Minibinder substitutions against Nosematidae RPABC3

The target was DNA-directed RNA polymerases I, II, and III subunit RPABC3, from Nosematidae.

Target sequence: MILLNKKMVVSDIDKEGKLYSNVSRAYLKADDSTEIVLDYHSILLRISKDDVLYLQLFEGEEKVECEYQMNGMVYKIEDLDGRVEVWISFGGLLMIQKIAKDQIVGLNDRSRVSLAISKV

Starting binder sequence: QKEDPLYQAYNKLSEEHGDEFSFRLFDVDDENFEEEVRKVAKEFGVEPGDIRSVLIVSRGDKVLVFVQPKGMGFHLDALTFYIEENMEELLQ

The predicted pose of the binder on its target:
Amino acid sequence: MILLNKKMVVSDIDKEGKLYSNVSRAYLKADDSTEIVLDYHSILLRISKDDVLYLQLFEGEEKVECEYQMNGMVYKIEDLDGRVEVWISFGGLLMIQKIAKDQIVGLNDRSRVSLAISKV
Amino acid sequence: QKEDPLYQAYNKLSEEHGDEFSFRLFDVDDENFEEEVRKVAKEFGVEPGDIRSVLIVSRGDKVLVFVQPKGMGFHLDALTFYIEENMEELLQ
Repeated sequence: MILLNKKMVVSDIDKEGKLYSNVSRAYLKADDSTEIVLDYHSILLRISKDDVLYLQLFEGEEKVECEYQMNGMVYKIEDLDGRVEVWISFGGLLMIQKIAKDQIVGLNDRSRVSLAISKV
Repeated sequence: QKEDPLYQAYNKLSEEHGDEFSFRLFDVDDENFEEEVRKVAKEFGVEPGDIRSVLIVSRGDKVLVFVQPKGMGFHLDALTFYIEENMEELLQ
């Protein structure tokens, strides 16, 4: 089941500094006010500020055609003033998705998910 | 050592679950580090020089192995959750 499928712009990378050589933190924004903070393997995915990325978040672990894919699990969902923060662990790499409450589809605590990323 | 996410996860999880699981952490300061890294590298097909630390979690004769690669940063909260979920599969 597809849980998110949209283009997002890289607004920042490592804006609070870079502590590890092979991990970067990307900040992503969509035109519907969805925001994502994503820790990713920076050697395997080469992106820069202002890049446009195509993100697919889906239930399950099937391999899809993309440039970068991680498998993980939702471990926390918080309701914050009409928005929901969804916390996902990709084997220890963090993703936080901030999304409007009415745009949450099929995500539950302990859902197994995959994130697939391609540059547009 | 203390800034190693896997070391921090080891401390938290061994305190919380040490009565049911055995936790062993090997890092550069451990006298057995090279021996344990070589075993893990052989079994999982990774370069031993790329490993910063190894956490071994066991219950009975079941064993889980977690590796902290050099240069790889994990978020402590996300990492401890990941390890805990794998540990619960040992109970099944």

All structures and binding outcomes described here were computed, not measured.

The first design was M72R/F74Y/E89H. In the binder, Met72 had rested against target Val23, His41 and Leu93, Phe74 against target Gly92 and Leu93, and Glu89 had grazed target Arg112. Versus the starting sequence, the initial running best, this variant was predicted to be a far weaker binder. It had no reliable placement on the target. A charged arginine on the largely nonpolar patch under Met72 was a plausible cause, though it was not tested alone.

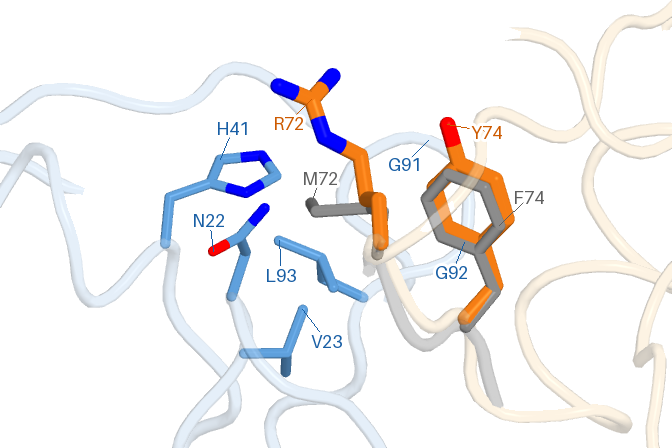
M72R and F74Y near target Val23, His41, Gly92 and Leu93, with old side chains gray, new ones orange and target residues blue. Dashes in these pictures mark polar contacts in a single prediction; the text follows the consensus of the predictions, so the two can differ.

Next came G71I/M72K/F81E. Binder Gly71 had made backbone hydrogen bonds with target Ser21 and Asn22, Met72 had covered the patch at target Val23, and Phe81 had lain against target Met73, Tyr75 and Arg110. Relative to the running best, predicted affinity was sharply lowered, and the complex was left uncertain. Charges had replaced hydrophobic anchors, and a branched residue may have strained the loop at the glycine.

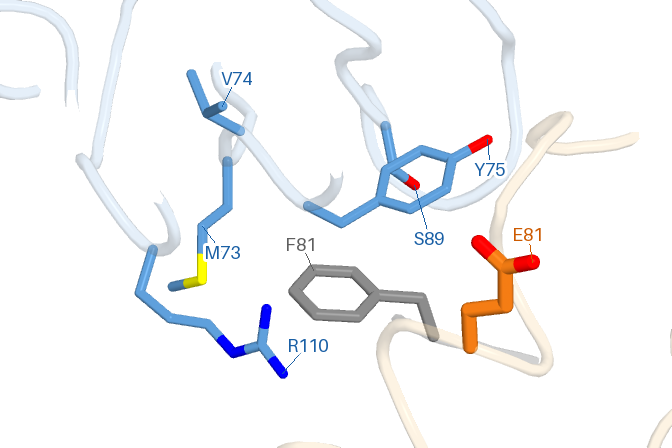
F81E overlaid on the earlier pose, beside target Met73, Tyr75 and Arg110.

In G73D/E85R, the binder lost Gly73, which had skimmed target Tyr20, Val23 and Leu93, and Glu85, which had contacted target Met73 and formed a salt bridge with target Arg110. The pair was predicted to make the binder stick less tightly. Asp73 reached target Tyr20, but Arg85 put a positive charge beside target Arg110, probably turning attraction into repulsion. Binder Gly71 also lost its hydrogen bond with target Ser21.

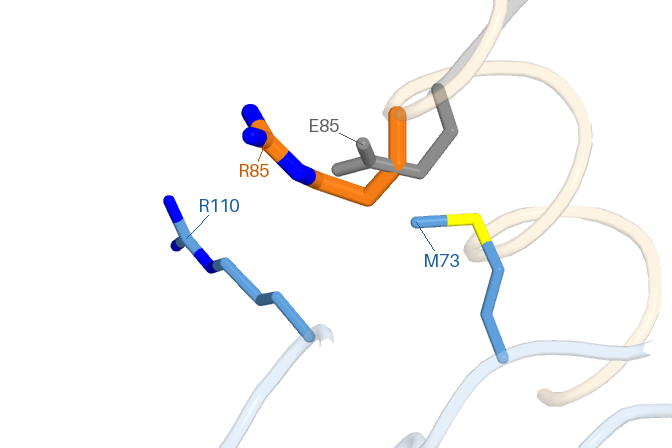
E85R with target Met73 and Arg110.

The binder was then changed by E3G/G73M/E85D. Its Glu3 and Gly73 had both brushed target Tyr20, and Glu85 had paired with target Arg110. What followed for predicted binding was impairment. Asp85 kept the salt bridge, Gly3 made no lasting contact, and Met73 met target Leu19 and Tyr20. The bond from binder Gly71 to target Ser21 vanished again, suggesting that a side chain at binder position 73 disturbed the loop.

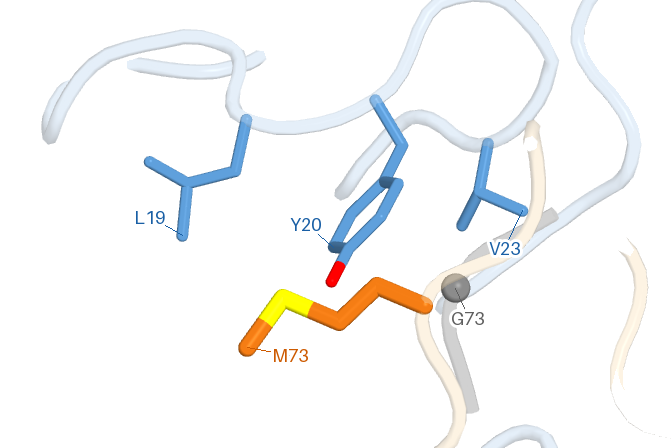
G73M with target Leu19, Tyr20 and Val23.

A78V/E85R altered the binder's third helix. Ala78 had sat against target Ser89, Gly92 and Leu94, with a backbone hydrogen bond to Ser89, while Glu85 had bridged to target Arg110. Versus the running best, this was probably a much weaker binder, with no dependable bound structure. An earlier design with Arg85 had still docked, so valine was likely too bulky for the alanine's place.

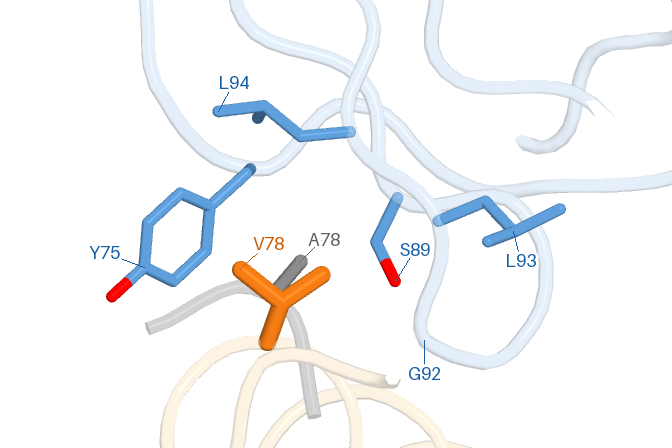
A78V among target Ser89, Gly92 and Leu94.

E3N/F74Y replaced binder Glu3, at the edge of target Tyr20, and Phe74, which had leaned on target Gly92 and Leu93. Predicted affinity was raised, and this became the running best. Asn3 formed a hydrogen bond with target Tyr20 involving the backbone, Tyr74 preserved the ring's contacts, and binder Met72 gained contact with target Asn22. The new bond and the retained aromatic packing may both have helped.

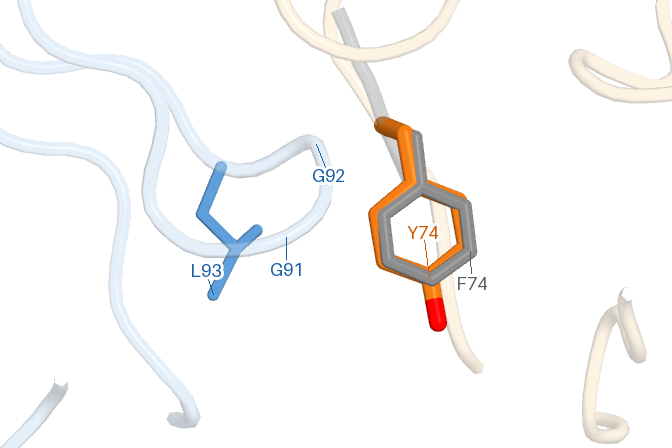
F74Y against target Gly91, Gly92 and Leu93.

A78E/Y82E followed. Binder Ala78 had nestled by target Ser89, and Tyr82 had lain over target Gly91. In the prediction, the binder stuck far less tightly and found no settled position. Glycines leave the target's backbone exposed for close packing, and carboxylates pressed against that surface would probably shed water with little compensation.

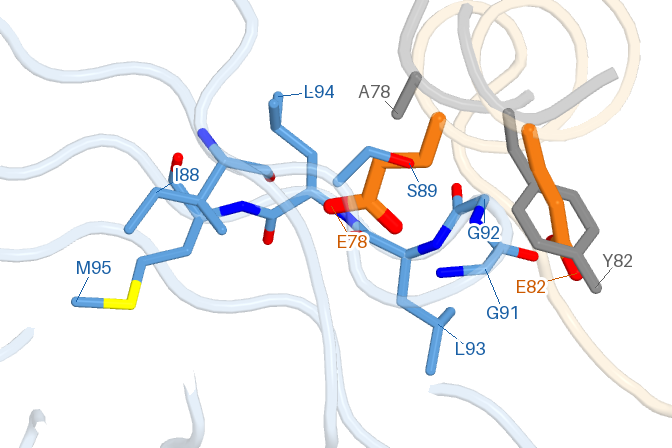
A78E and Y82E overlaid on the earlier pose, near target Ser89, Gly91, Gly92 and Leu94.

G71S/A78R changed the binder glycine bonded to target Ser21 and Asn22 and the alanine beside target Ser89. The computed result was severe impairment, with no trustworthy complex. Either charge at binder position 78 had now fared badly, pointing to lack of room, although the serine could also have contributed.

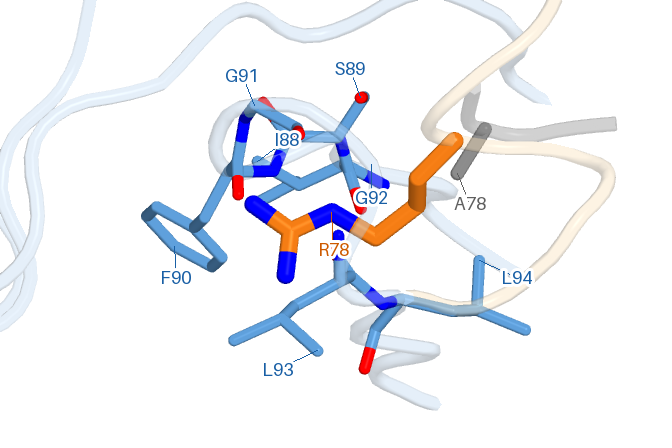
A78R overlaid on the earlier pose, among target Ser89, Gly92 and Leu94.

G71K/A78V revisited the same binder residues, which had hydrogen bonded to target Ser21, Asn22 and Ser89. Versus the running best, this variant was probably a far weaker binder. Its placement was again unresolved. The result fitted a need for very small residues at both sites, without showing which mattered more.

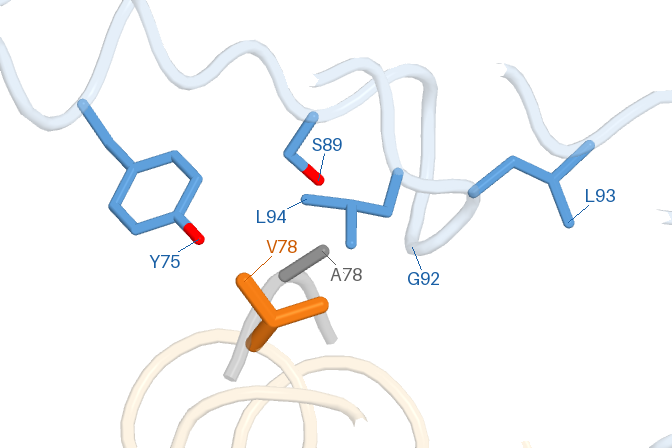
A78V with target Tyr75, Ser89, Gly92 and Leu94.

In Y74F/L79V/E88R, binder Tyr74 had contacted target Gly92 and Leu93, Leu79 had met target Gly92, and Glu88 had formed a salt bridge with target Arg110 in the running best. Predicted affinity was greatly lowered. Phe74 and Val79 both touched target Gly92, but the ring lost Leu93 and Arg88 had no stable partner. Binder Ala78 also parted from target Leu94. The missing salt bridge and looser packing probably outweighed new contacts elsewhere.

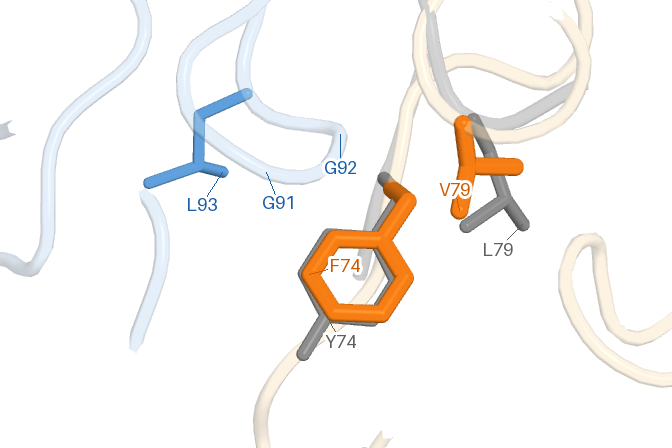
Y74F and L79V near target Gly91, Gly92 and Leu93.

P48A/P69E replaced a loop proline and a strand proline in the binder, neither in regular contact with the target. The design was predicted to stick more tightly and became the running best. The new residues also stayed off the target, so contacts did not explain the gain. An effect on the binder's own backbone was possible.

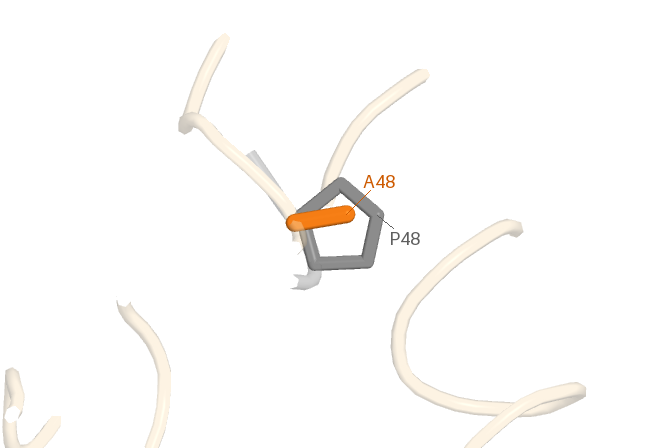
P48A, with no target residue close enough to draw.

S22D/H75V/N86S came next. Binder His75 had made a backbone hydrogen bond with target Gly92 and touched target Leu94, while Ser22 and Asn86 had no steady partners. What followed for predicted binding was essentially no net effect, and the design was not kept. Val75 preserved both interactions, suggesting that the imidazole was dispensable. Ser86 bonded to target Arg112, while binder Pro5 and Ala78 lost packing against target Tyr20 and Ser89, respectively.

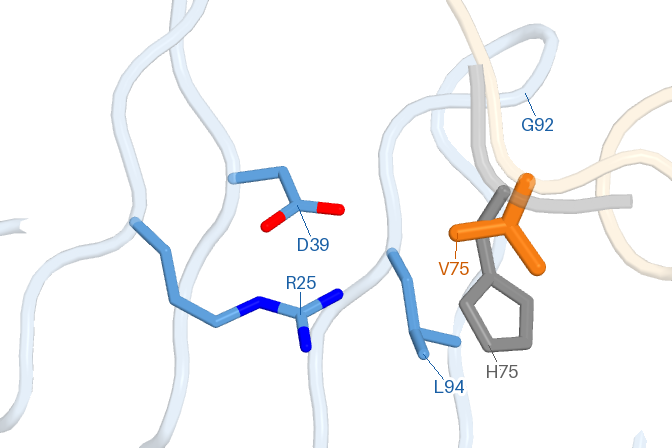
H75V with target Gly92 and Leu94.

P5L/K70Q replaced binder Pro5, which had rested on target Tyr20, and Lys70, which had grazed target Asn22. Versus the running best, this was probably the weaker binder. Gln70 kept the marginal contact, but Leu5 only skimmed the tyrosine, and binder Tyr74 lost target Leu93. Leucine may have fitted the aromatic ring less snugly than proline.

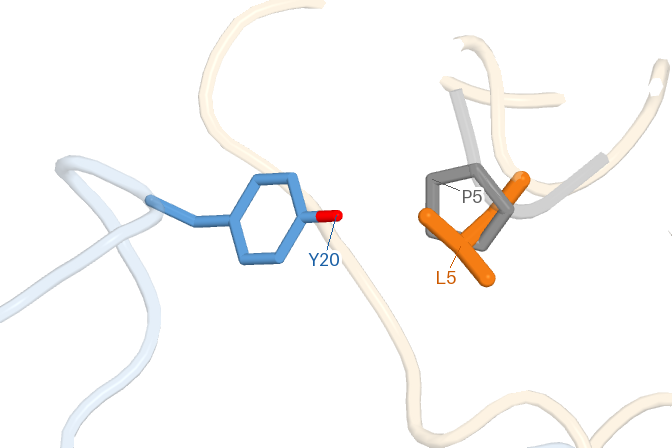
P5L beside target Tyr20.

D77Y/E85Y exchanged binder Asp77, then just within reach of target Tyr75, and Glu85, the partner of target Arg110 and Met73. Relative to the running best, computed affinity was lowered. Tyr77 remained peripheral, and Tyr85 lay against both of the glutamate's neighbors without the salt bridge. Packing apparently could not replace the charge pairing, though binder Pro5 also lost target Tyr20.

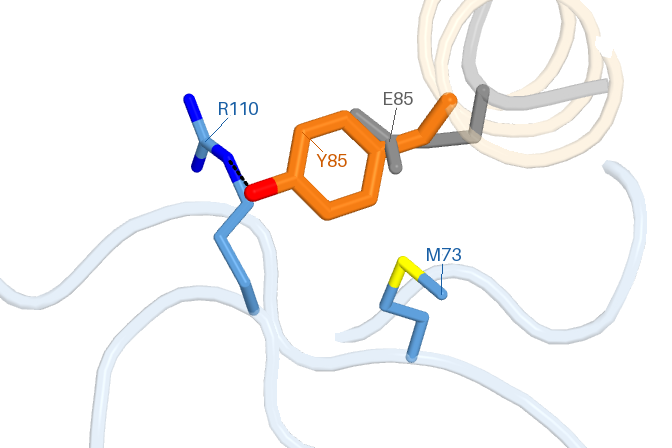
E85Y with target Met73 and Arg110.

In M72I/Y74F/Y82F, binder Met72 had contacted target Asn22, Val23 and His41, Tyr74 had covered target Gly92 and Leu93, and Tyr82 had lain on target Gly91. These substitutions were predicted to make the binder stick less tightly. Phe82 kept its contact, but Ile72 missed target Asn22 and Phe74 again missed target Leu93. The longer methionine and tyrosine probably filled this surface better.

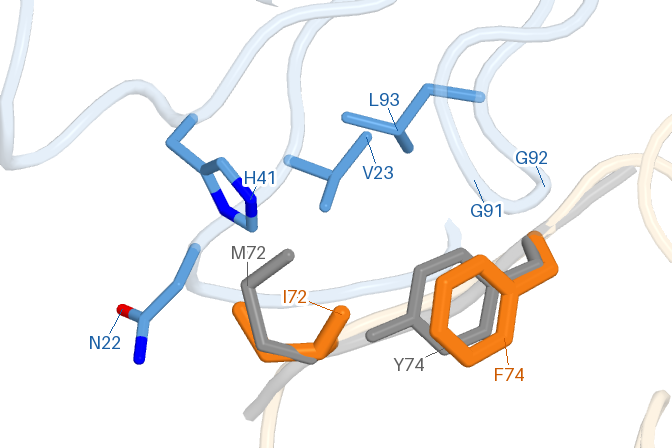
M72I and Y74F near target Asn22, Val23, His41 and Leu93.

The binder was next changed by Y74K/E85P, removing its ring at target Gly92 and Leu93 and its Glu85 salt bridge to target Arg110. Predicted binding was heavily impaired, and no convincing complex emerged. Lysine offered no flat face for packing, and proline probably disrupted the helix as well as removing the charge.

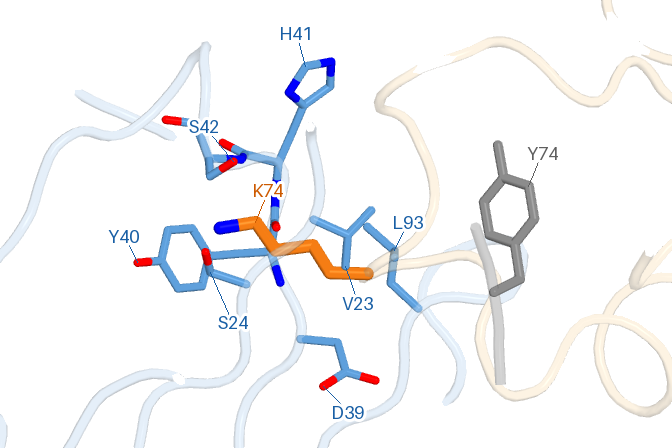
Y74K overlaid on the earlier pose, near target Val23, Asp39, His41 and Leu93.

P5F/E47D/N86S replaced binder Pro5, on target Tyr20, along with Glu47 and Asn86, which had no lasting contacts. The variant was probably the stronger binder and became the running best. Phe5 lay against target Tyr20, Ser86 brushed target Met73, and Asp47 stayed clear. Binder Phe81 and Tyr82 gained target Val74 and Gly72, respectively, while Ala78 lost some packing. Aromatic pairing at Tyr20 was a plausible benefit, but was not isolated.

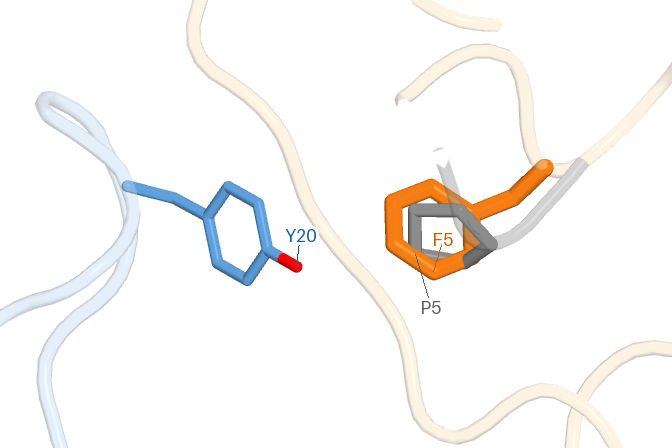
P5F beside target Tyr20.

V37I/G49N altered a helix and a loop of the binder, both off the interface. Predicted affinity was neither appreciably raised nor lowered, and the running best stood. Neither new residue engaged the target, which likely explained the indifference.

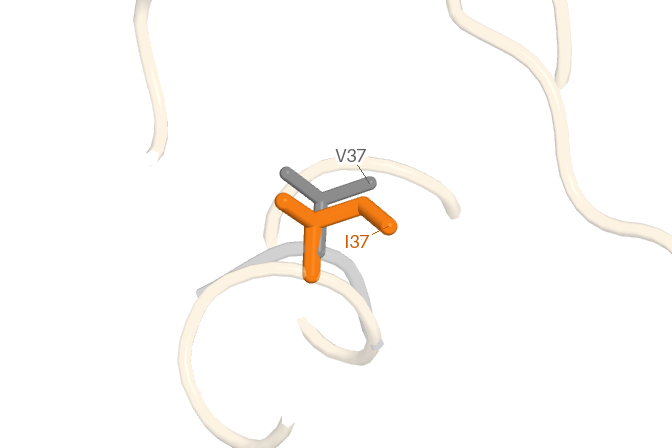
V37I, with no target residue near enough to show.

E34L/M87A changed binder helix residues that had no consistent target contact. The binder was predicted to stick about as before, and the substitutions were not kept. Leu34 and Ala87 remained away from the target, and a new hydrogen bond from binder Ser86 to target Arg112 brought no evident benefit.

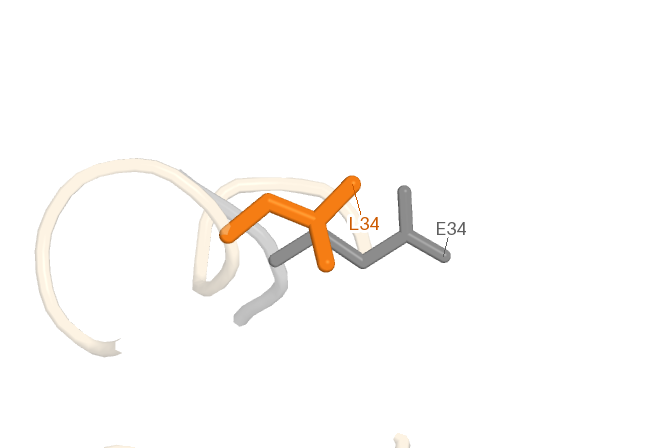
E34L, with no target residue in drawing range.

The best design overall carried E3N/P5F/E47D/P48A/P69E/F74Y/N86S. It had a confidently modelled interface and was predicted to bind far better than the start.

Final binder sequence: QKNDFLYQAYNKLSEEHGDEFSFRLFDVDDENFEEEVRKVAKEFGVDAGDIRSVLIVSRGDKVLVFVQEKGMGYHLDALTFYIEESMEELLQ

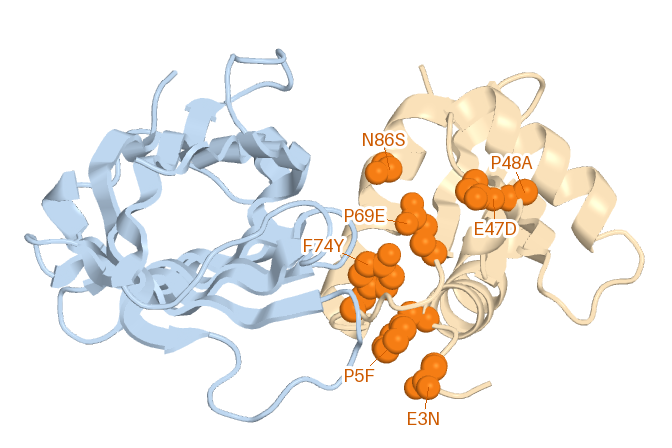
The final complex, with the target pale blue, the binder pale orange and side chains that differ from the start as orange spheres.

For this target, the predictions favored a close-fitting binder loop followed by a helix. In the loop, they favored Gly71 for backbone bonds to target Ser21 and Asn22, a long nonpolar Met72 over target Val23, His41 and Leu93, glycine at 73, and tyrosine at 74 against target Gly92 and Leu93. Binder position 75 bonded to target Gly92 through its backbone and accepted histidine or valine.

In the helix, they favored a small Ala78 at target Ser89, Leu79 on target Gly92, and aromatic rings at 81 and 82 over the target's Gly72 to Tyr75 stretch and Gly91. Acidic residues at binder 85, 88 and 89 suited target Arg110 and Arg112, and phenylalanine at binder 5 suited target Tyr20. The predictions disfavored enlarging binder 71, 73 or 78, putting charges at 72, 74, 81 or 82, and placing arginine or proline in the helix opposite target Arg110. Because substitutions always came in groups, these preferences remained inferences.